User: The target is bacterial phosphoadenosine phosphosulfate reductase: MSDMTLEKKIEATEAILLEVATSAAPGAVQVAWTGGKDSTVVLFIWRAVMAHGGRGSVRAINLDTGCKFTEIIAFRDRLAVEWDVDLTIARPNIVLKDYPLAVDPVSCCRELKVEPLQQAIRDQAATHLLTGIRRDEHPDRAGRKEFEVRTRPDHVMVNPILEWTEMDIWAFHSRFNLPFCELYERGYRSLGCQPCTTKPGEGAEERSGRDQAKERVMETLTSLGYF

The starting binder is a nanobody, numbered sequentially: EVQLVESGGGVVQPGGSLRLSCAASGFDIRYYDMYWYRQAAGIERELIASIKYDGSTNYVDSVKGRFTISRDNSENTMYLQMNSLRAEDTGLYYCASATPLKTRFENGFSYWGQGTLVTVSS

Computed backbone of the complex, before any changes:
């Protein structure tokens, strides 16, 4: 799989998404769209699949922790209009000015990301959540699968670009002239919440600019309901 | 190895019928749109029928009501039933396949067959 050409990876991703389109009601499928490079590829391909079947606009959930870069929020809003995305913005129910950001990474991510995501899935009655996760992004993702049954609430998490590399993502962006957040041109390679994200050093791993304490508990966050 | 192999061509009298097959190997046609093209001598290939992955079909006017495209996903095979054949239906018939991104954004096909000859003559 890792030696496949980009062309073959695109075909495999299309096959996964076509299977979802035939097995799920269109309104019950949500893209977990962060505004990042990877989930934007998933959103683009899902739009093509839905348009091909004569279906309406696509639906997406964006987790807005209140701590995101302004540039990501602006990109999200512009592209959602341009691509006619039915966007749901999931926000935490906490007061951020008094919240101890990045002090306890599990509690922070649970309250700002996991709980709002779970609530948005419930509120939208989603049966399928399409994500932009990639196996090569983090050691804890080595065991992830293309289709994962989840609870609280019940749904199927679908990971259609799991085998894609960072290089594949950018090659796809280039091939289809996809828009992306300006921060990627400024040296960011992975974008999380603003207090927890810095630029990686030359030659560093893609996610080295992320808060490393949060990266070390990623498997725990996935078990709590995160993607 | 990915292949599309057409069969079922032959010689038939006007008004007759033929059934063409397009057998696929190396990929699952369930997820692809499938197409029949034909090429008469001295003419460019023309699309004559298509069947999308969801089963919906489309035909050019010259074959509507006479030709029927179908697919059998369990046999990994597409068919073209040709009835009320006319001399102008003579040509080399090709099958092709494409995915949504190929058809929508690149105007291309993923795979082509080698063709099967249909001759309609008295």

Reply: All structures and binding effects here are computed estimates, untested by experiment.

User: The binder's Tyr31 lies against target Ala15, Leu18 and Glu19, hydrogen-bonding to the last, while its Tyr53 touches target Leu18, Thr22 and His52. With Tyr31Pro and Tyr53Gln, is binding tightened or loosened?

Reply: Loosened, by the look of the prediction, so the starting design remains the reference. The model cannot place this variant reliably. Removing aromatic rings from around target Leu18 may cost packing, and proline may distort CDR1, but their effects cannot be separated.

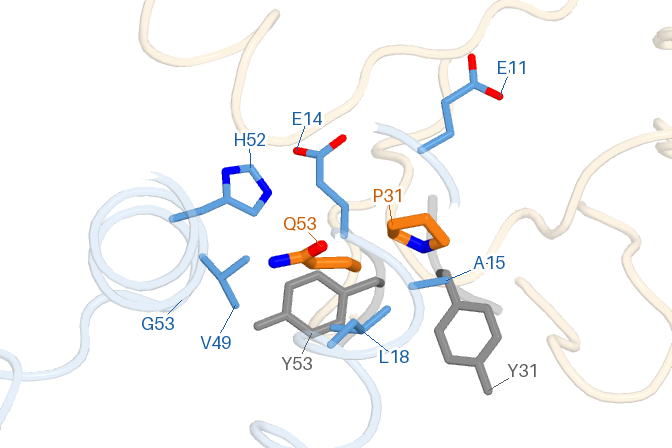
Tyr31Pro and Tyr53Gln near target Ala15, Leu18 and His52, with old side chains gray, new ones orange and target residues blue. Only one of the repeated predictions is pictured each time, with dashes for its possible hydrogen bonds; some don't hold up in repeat predictions, and the text doesn't count them.

User: In CDR3, Phe105 rests on target Phe44 and Phe176. True or false: with Phe105Tyr, the binder no longer binds as well as the reference.

Reply: True, it is predicted to bind less well, and the reference stays. No dependable binding geometry emerges. The added hydroxyl might be awkward beside nonpolar rings in this setting, but that is conjecture.

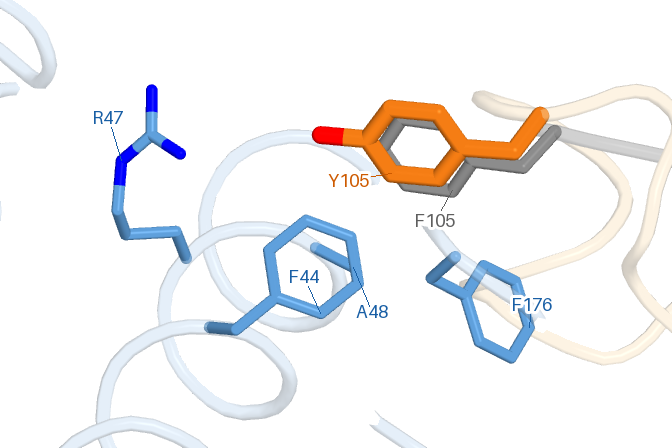
Phe105Tyr beside target Phe44 and Phe176.

User: Binder Arg104 touches target Ala48 and Ala51. Tell me if Arg104Met together with Phe105Tyr compromises binding.

Reply: It doesn't; predicted binding strengthens, and this pair becomes the reference. Met104 meets target His52, Tyr105 touches target Phe44, Ala48 and Phe176, and binder Leu101 gains contact with Phe44. Since Phe105Tyr alone fares worse, methionine makes the difference in this background. An uncharged, flexible side chain probably suits this largely nonpolar patch better than arginine.

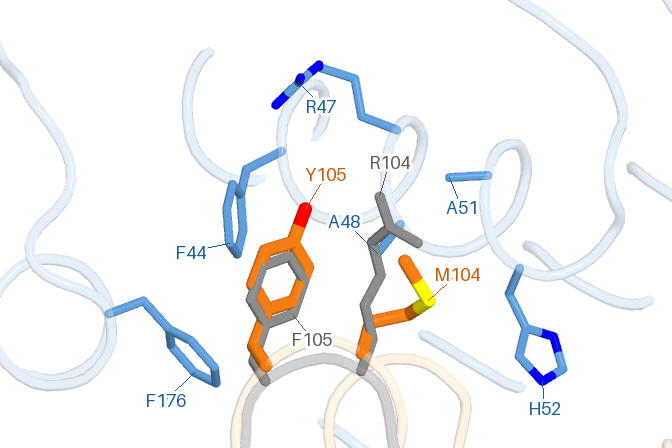
Arg104Met and Phe105Tyr with target Phe44, Ala48, His52 and Phe176.

User: Binder Pro100 sits against target Leu18 and His52. Should I expect Pro100Val to boost binding?

Reply: Yes, a large boost is predicted, and Val100 joins the reference. It keeps those contacts, adds target Ala48 and hydrogen-bonds through its backbone to target Glu14. Binder Asp33 also settles against target His52, while binder Thr99 loses its bond to Glu14. Unlike proline, valine has a backbone NH to offer a carboxylate, which plausibly explains much of the gain.

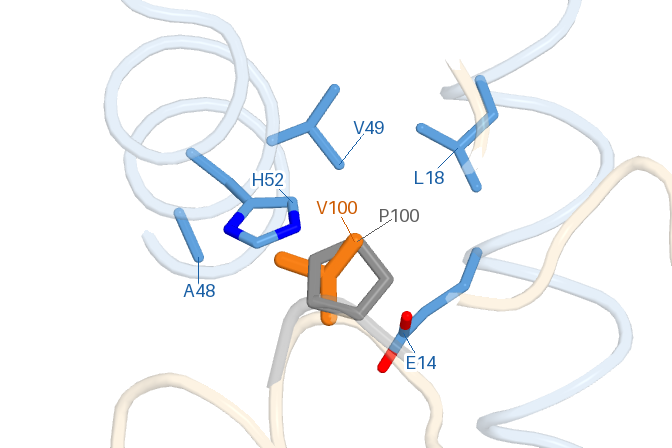
Pro100Val among target Glu14, Leu18, Ala48 and His52.

User: Binder Thr99 still leans on target Glu14. Quick sanity check on Thr99Gly: gain, loss, or wash?

Reply: A large predicted loss, so threonine stays. Glycine only grazes Glu14, and binder Asp33 loses its packing against target His52, although Val100 reaches target Val49. Removing the side chain probably both sacrifices contact and makes CDR3 too flexible.

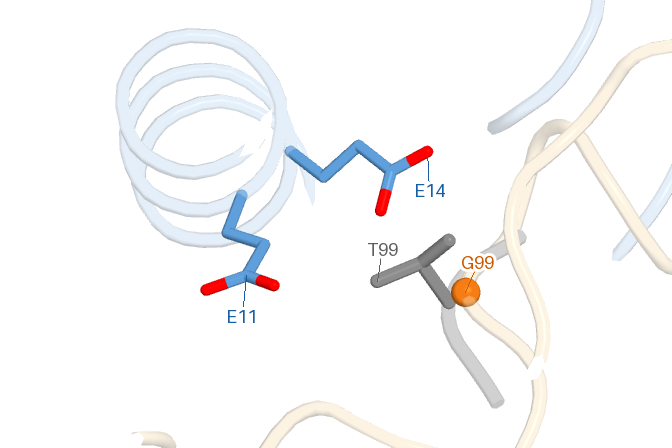
Thr99Gly near target Glu11 and Glu14.

User: The binder's Lys52 touches the target's His52 and hydrogen-bonds to its backbone. Compare the Lys52Thr variant with the reference: which binds more tightly?

Reply: Neither; they look equivalent in the prediction, and lysine is retained. The shorter threonine makes no lasting target contact, suggesting that lysine's interactions add little overall.

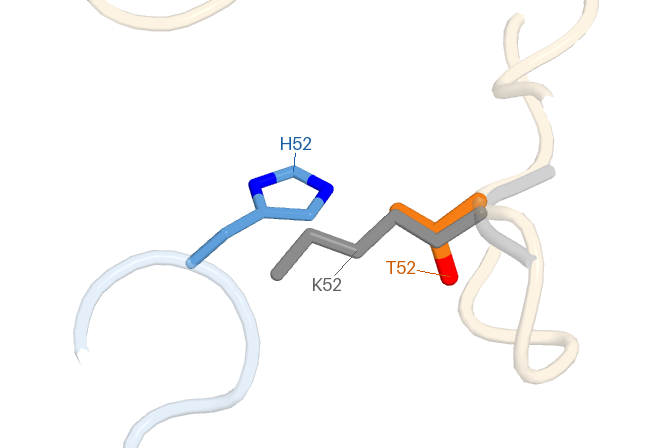
Binder Lys52Thr beside target His52.

User: Binder Asp33 touches and hydrogen-bonds to target His52, and binder Tyr105 lies on target Phe44 and Phe176. With Asp33Glu and Tyr105His, is binding tightened or loosened?

Reply: Greatly loosened, according to the model, so neither is kept. Glu33 hardly reaches His52, and His105 retains only Phe176. Binder Thr99 loses contact with target Glu14, and binder Lys102 loses its salt bridge to target Glu7. New hydrogen bonding between binder Asn107 and target Arg175 does not compensate. The longer acid may fit poorly, or the smaller, more polar ring may cover the phenylalanines less well; either or both could be responsible.

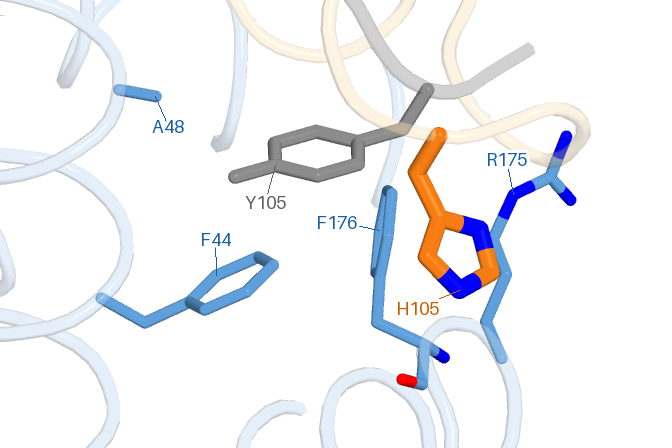
Tyr105His with target Phe44, Arg175 and Phe176.

User: Take Tyr105 again, on those same target phenylalanines. True or false: with Val100Tyr and Tyr105Met, the binder falls behind the reference. Val100 currently bonds through its backbone to target Glu14 and touches target Leu18, Ala48 and His52.

Reply: True, predicted binding is far weaker, and both are set aside. The modeled complex is too uncertain to read contacts from. Tyrosine may be too bulky at 100, and methionine lacks a flat ring at 105, but the pair cannot show which matters.

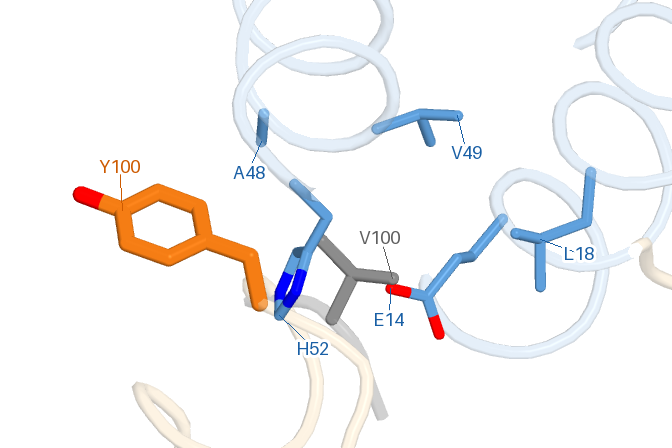
Val100Tyr near target Glu14, Leu18, Ala48 and His52.

User: Tell me if Tyr105Leu alone, replacing the ring against target Phe44 and Phe176, compromises binding.

Reply: Yes, predicted binding is severely compromised, so Tyr105 stays. Leucine still touches both phenylalanines, and binder Tyr53 even gains target Thr22, so the contacts alone do not explain the drop. A broad aromatic face may engage these rings in a way that a branched aliphatic chain cannot.

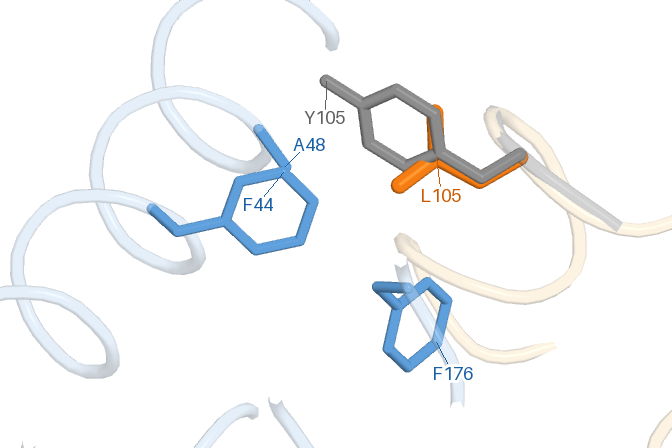
Tyr105Leu beside target Phe44, Ala48 and Phe176.

User: Binder Lys102 forms a salt bridge with target Glu7 but also sits near the positive target Arg175. Should I expect Lys102Tyr to boost binding?

Reply: No, expect a decline; the reference keeps lysine. Tyrosine finds no stable partner. Binder Glu106 loses contact with target Phe176 and binder Tyr111 loses its hydrogen bond to target Lys8, though binder Gly26 gains a backbone bond there. The salt bridge seems worth more than relief from the nearby like charge.

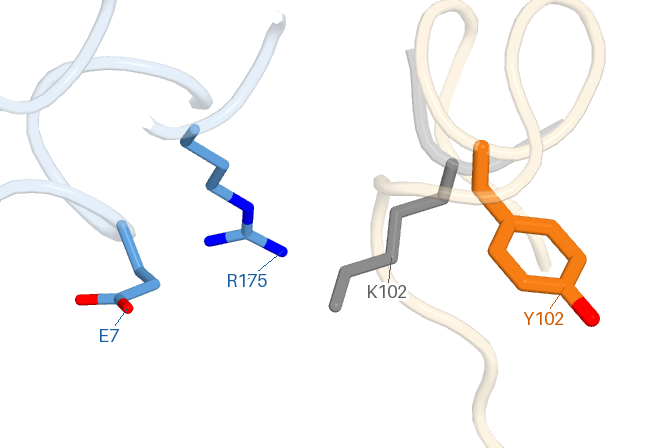
Lys102Tyr with target Glu7 and Arg175.

User: Back to binder Lys52, which touches target His52 and bonds to its backbone. Quick check on Lys52His: gain, loss, or wash?

Reply: A predicted wash, leaving the reference unchanged. The new histidine rests against the target's His52 without the hydrogen bond. As with threonine, that bond appears dispensable.

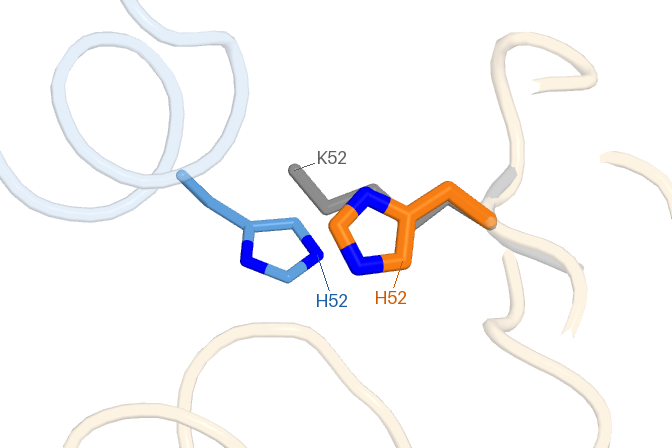
Binder Lys52His next to target His52.

User: Binder Ser110, in CDR3, has no consistent target contact. Which binds more tightly, the Ser110Asn variant or the reference?

Reply: The variant, by prediction, and it becomes the reference. Asn110 hydrogen-bonds to target Glu7. Binder Thr99 regains its bond to target Glu14 and binder Tyr111 packs against target Glu11, while Val100 and Met104 lose target Leu18 and Ala51, respectively. The amide probably reaches an acid that serine is too short to engage.

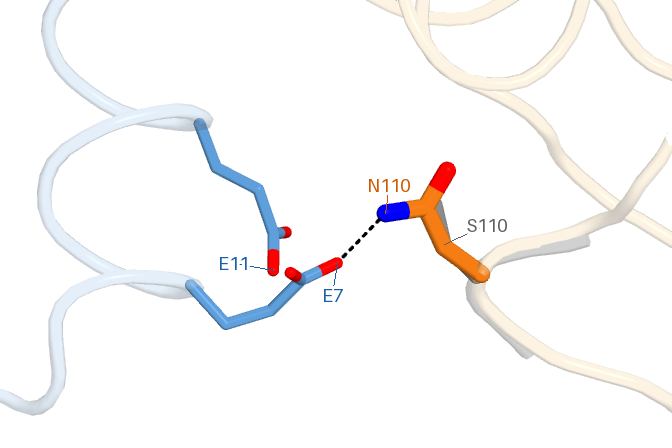
Ser110Asn near target Glu7 and Glu11.

User: With Asn110Gln, which lengthens the side chain now bonded to target Glu7, is binding tightened or loosened?

Reply: Loosened, going by the prediction, so Asn110 remains. Glutamine keeps the bond and adds contact with target Glu11, and binder Val100 recovers target Leu18. These contacts do not account for the decline; perhaps the longer chain costs more to hold still.

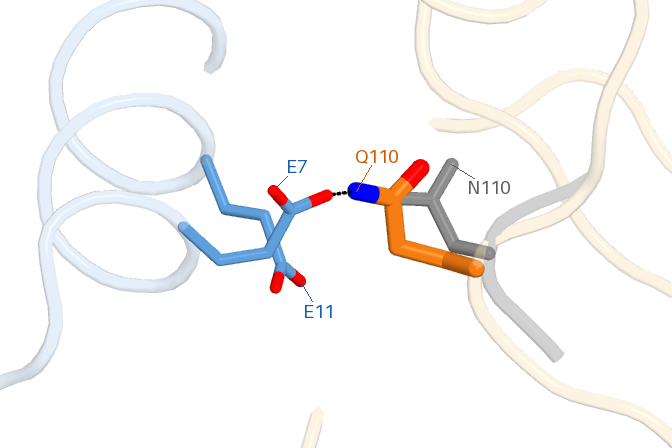
Asn110Gln beside target Glu7 and Glu11.

User: In CDR1, Tyr32 lies against target Glu11 and hydrogen-bonds to it. True or false: with Tyr32Thr, the binder no longer matches the reference.

Reply: True, computed binding is weaker, and tyrosine stays. Threonine makes no persistent contact, and binder Thr99 loses its bond to target Glu14, although Val100 again touches target Leu18. Tyrosine's length probably delivers a hydroxyl where threonine's cannot reach.

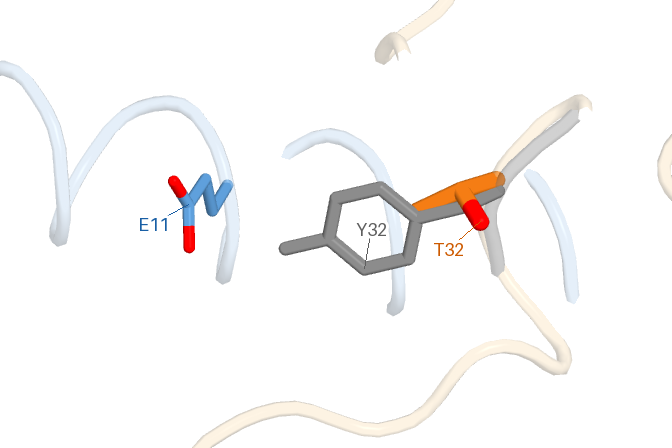
Tyr32Thr with target Glu11.

User: Which design comes out best overall?

Reply: The one carrying Pro100Val, Arg104Met, Phe105Tyr and Ser110Asn, which is predicted to bind far better than the start.

Its sequence is: EVQLVESGGGVVQPGGSLRLSCAASGFDIRYYDMYWYRQAAGIERELIASIKYDGSTNYVDSVKGRFTISRDNSENTMYLQMNSLRAEDTGLYYCASATVLKTMYENGFNYWGQGTLVTVSS

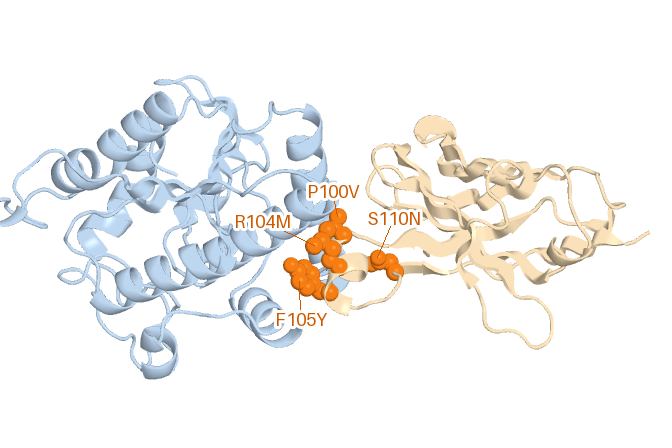
The final complex, with the target pale blue, the binder pale orange and side chains that differ from the start as orange spheres.

User: What does this target want from a binder?

Reply: The predictions favor a CDR3 that covers a nonpolar helical surface and offers hydrogen bonds to the neighboring acids. Binder Thr99 and the backbones of Val100 and Leu101 engage target Glu14, while Leu101 nestles against target Phe44, Ile45, Phe172 and Phe176. Position 105 favors a large aromatic ring, with tyrosine doing well alongside uncharged Met104, though it is not shown to beat phenylalanine.

Among polar contacts, they favor binder Lys102 and Asn110 facing target Glu7, and binder Tyr32 reaching target Glu11. Binder Tyr31, Asp33 and Tyr53 look worth keeping, although they are only replaced in combinations. Binder position 52 tolerates lysine, threonine or histidine.

The predictions disfavor glycine at 99, proline at 100, tyrosine at 102, leucine at 105, threonine at 32 and lengthening Asn110 to glutamine. Tyrosine at 100 and histidine or methionine at 105 are also suspect, on the evidence of paired replacements alone.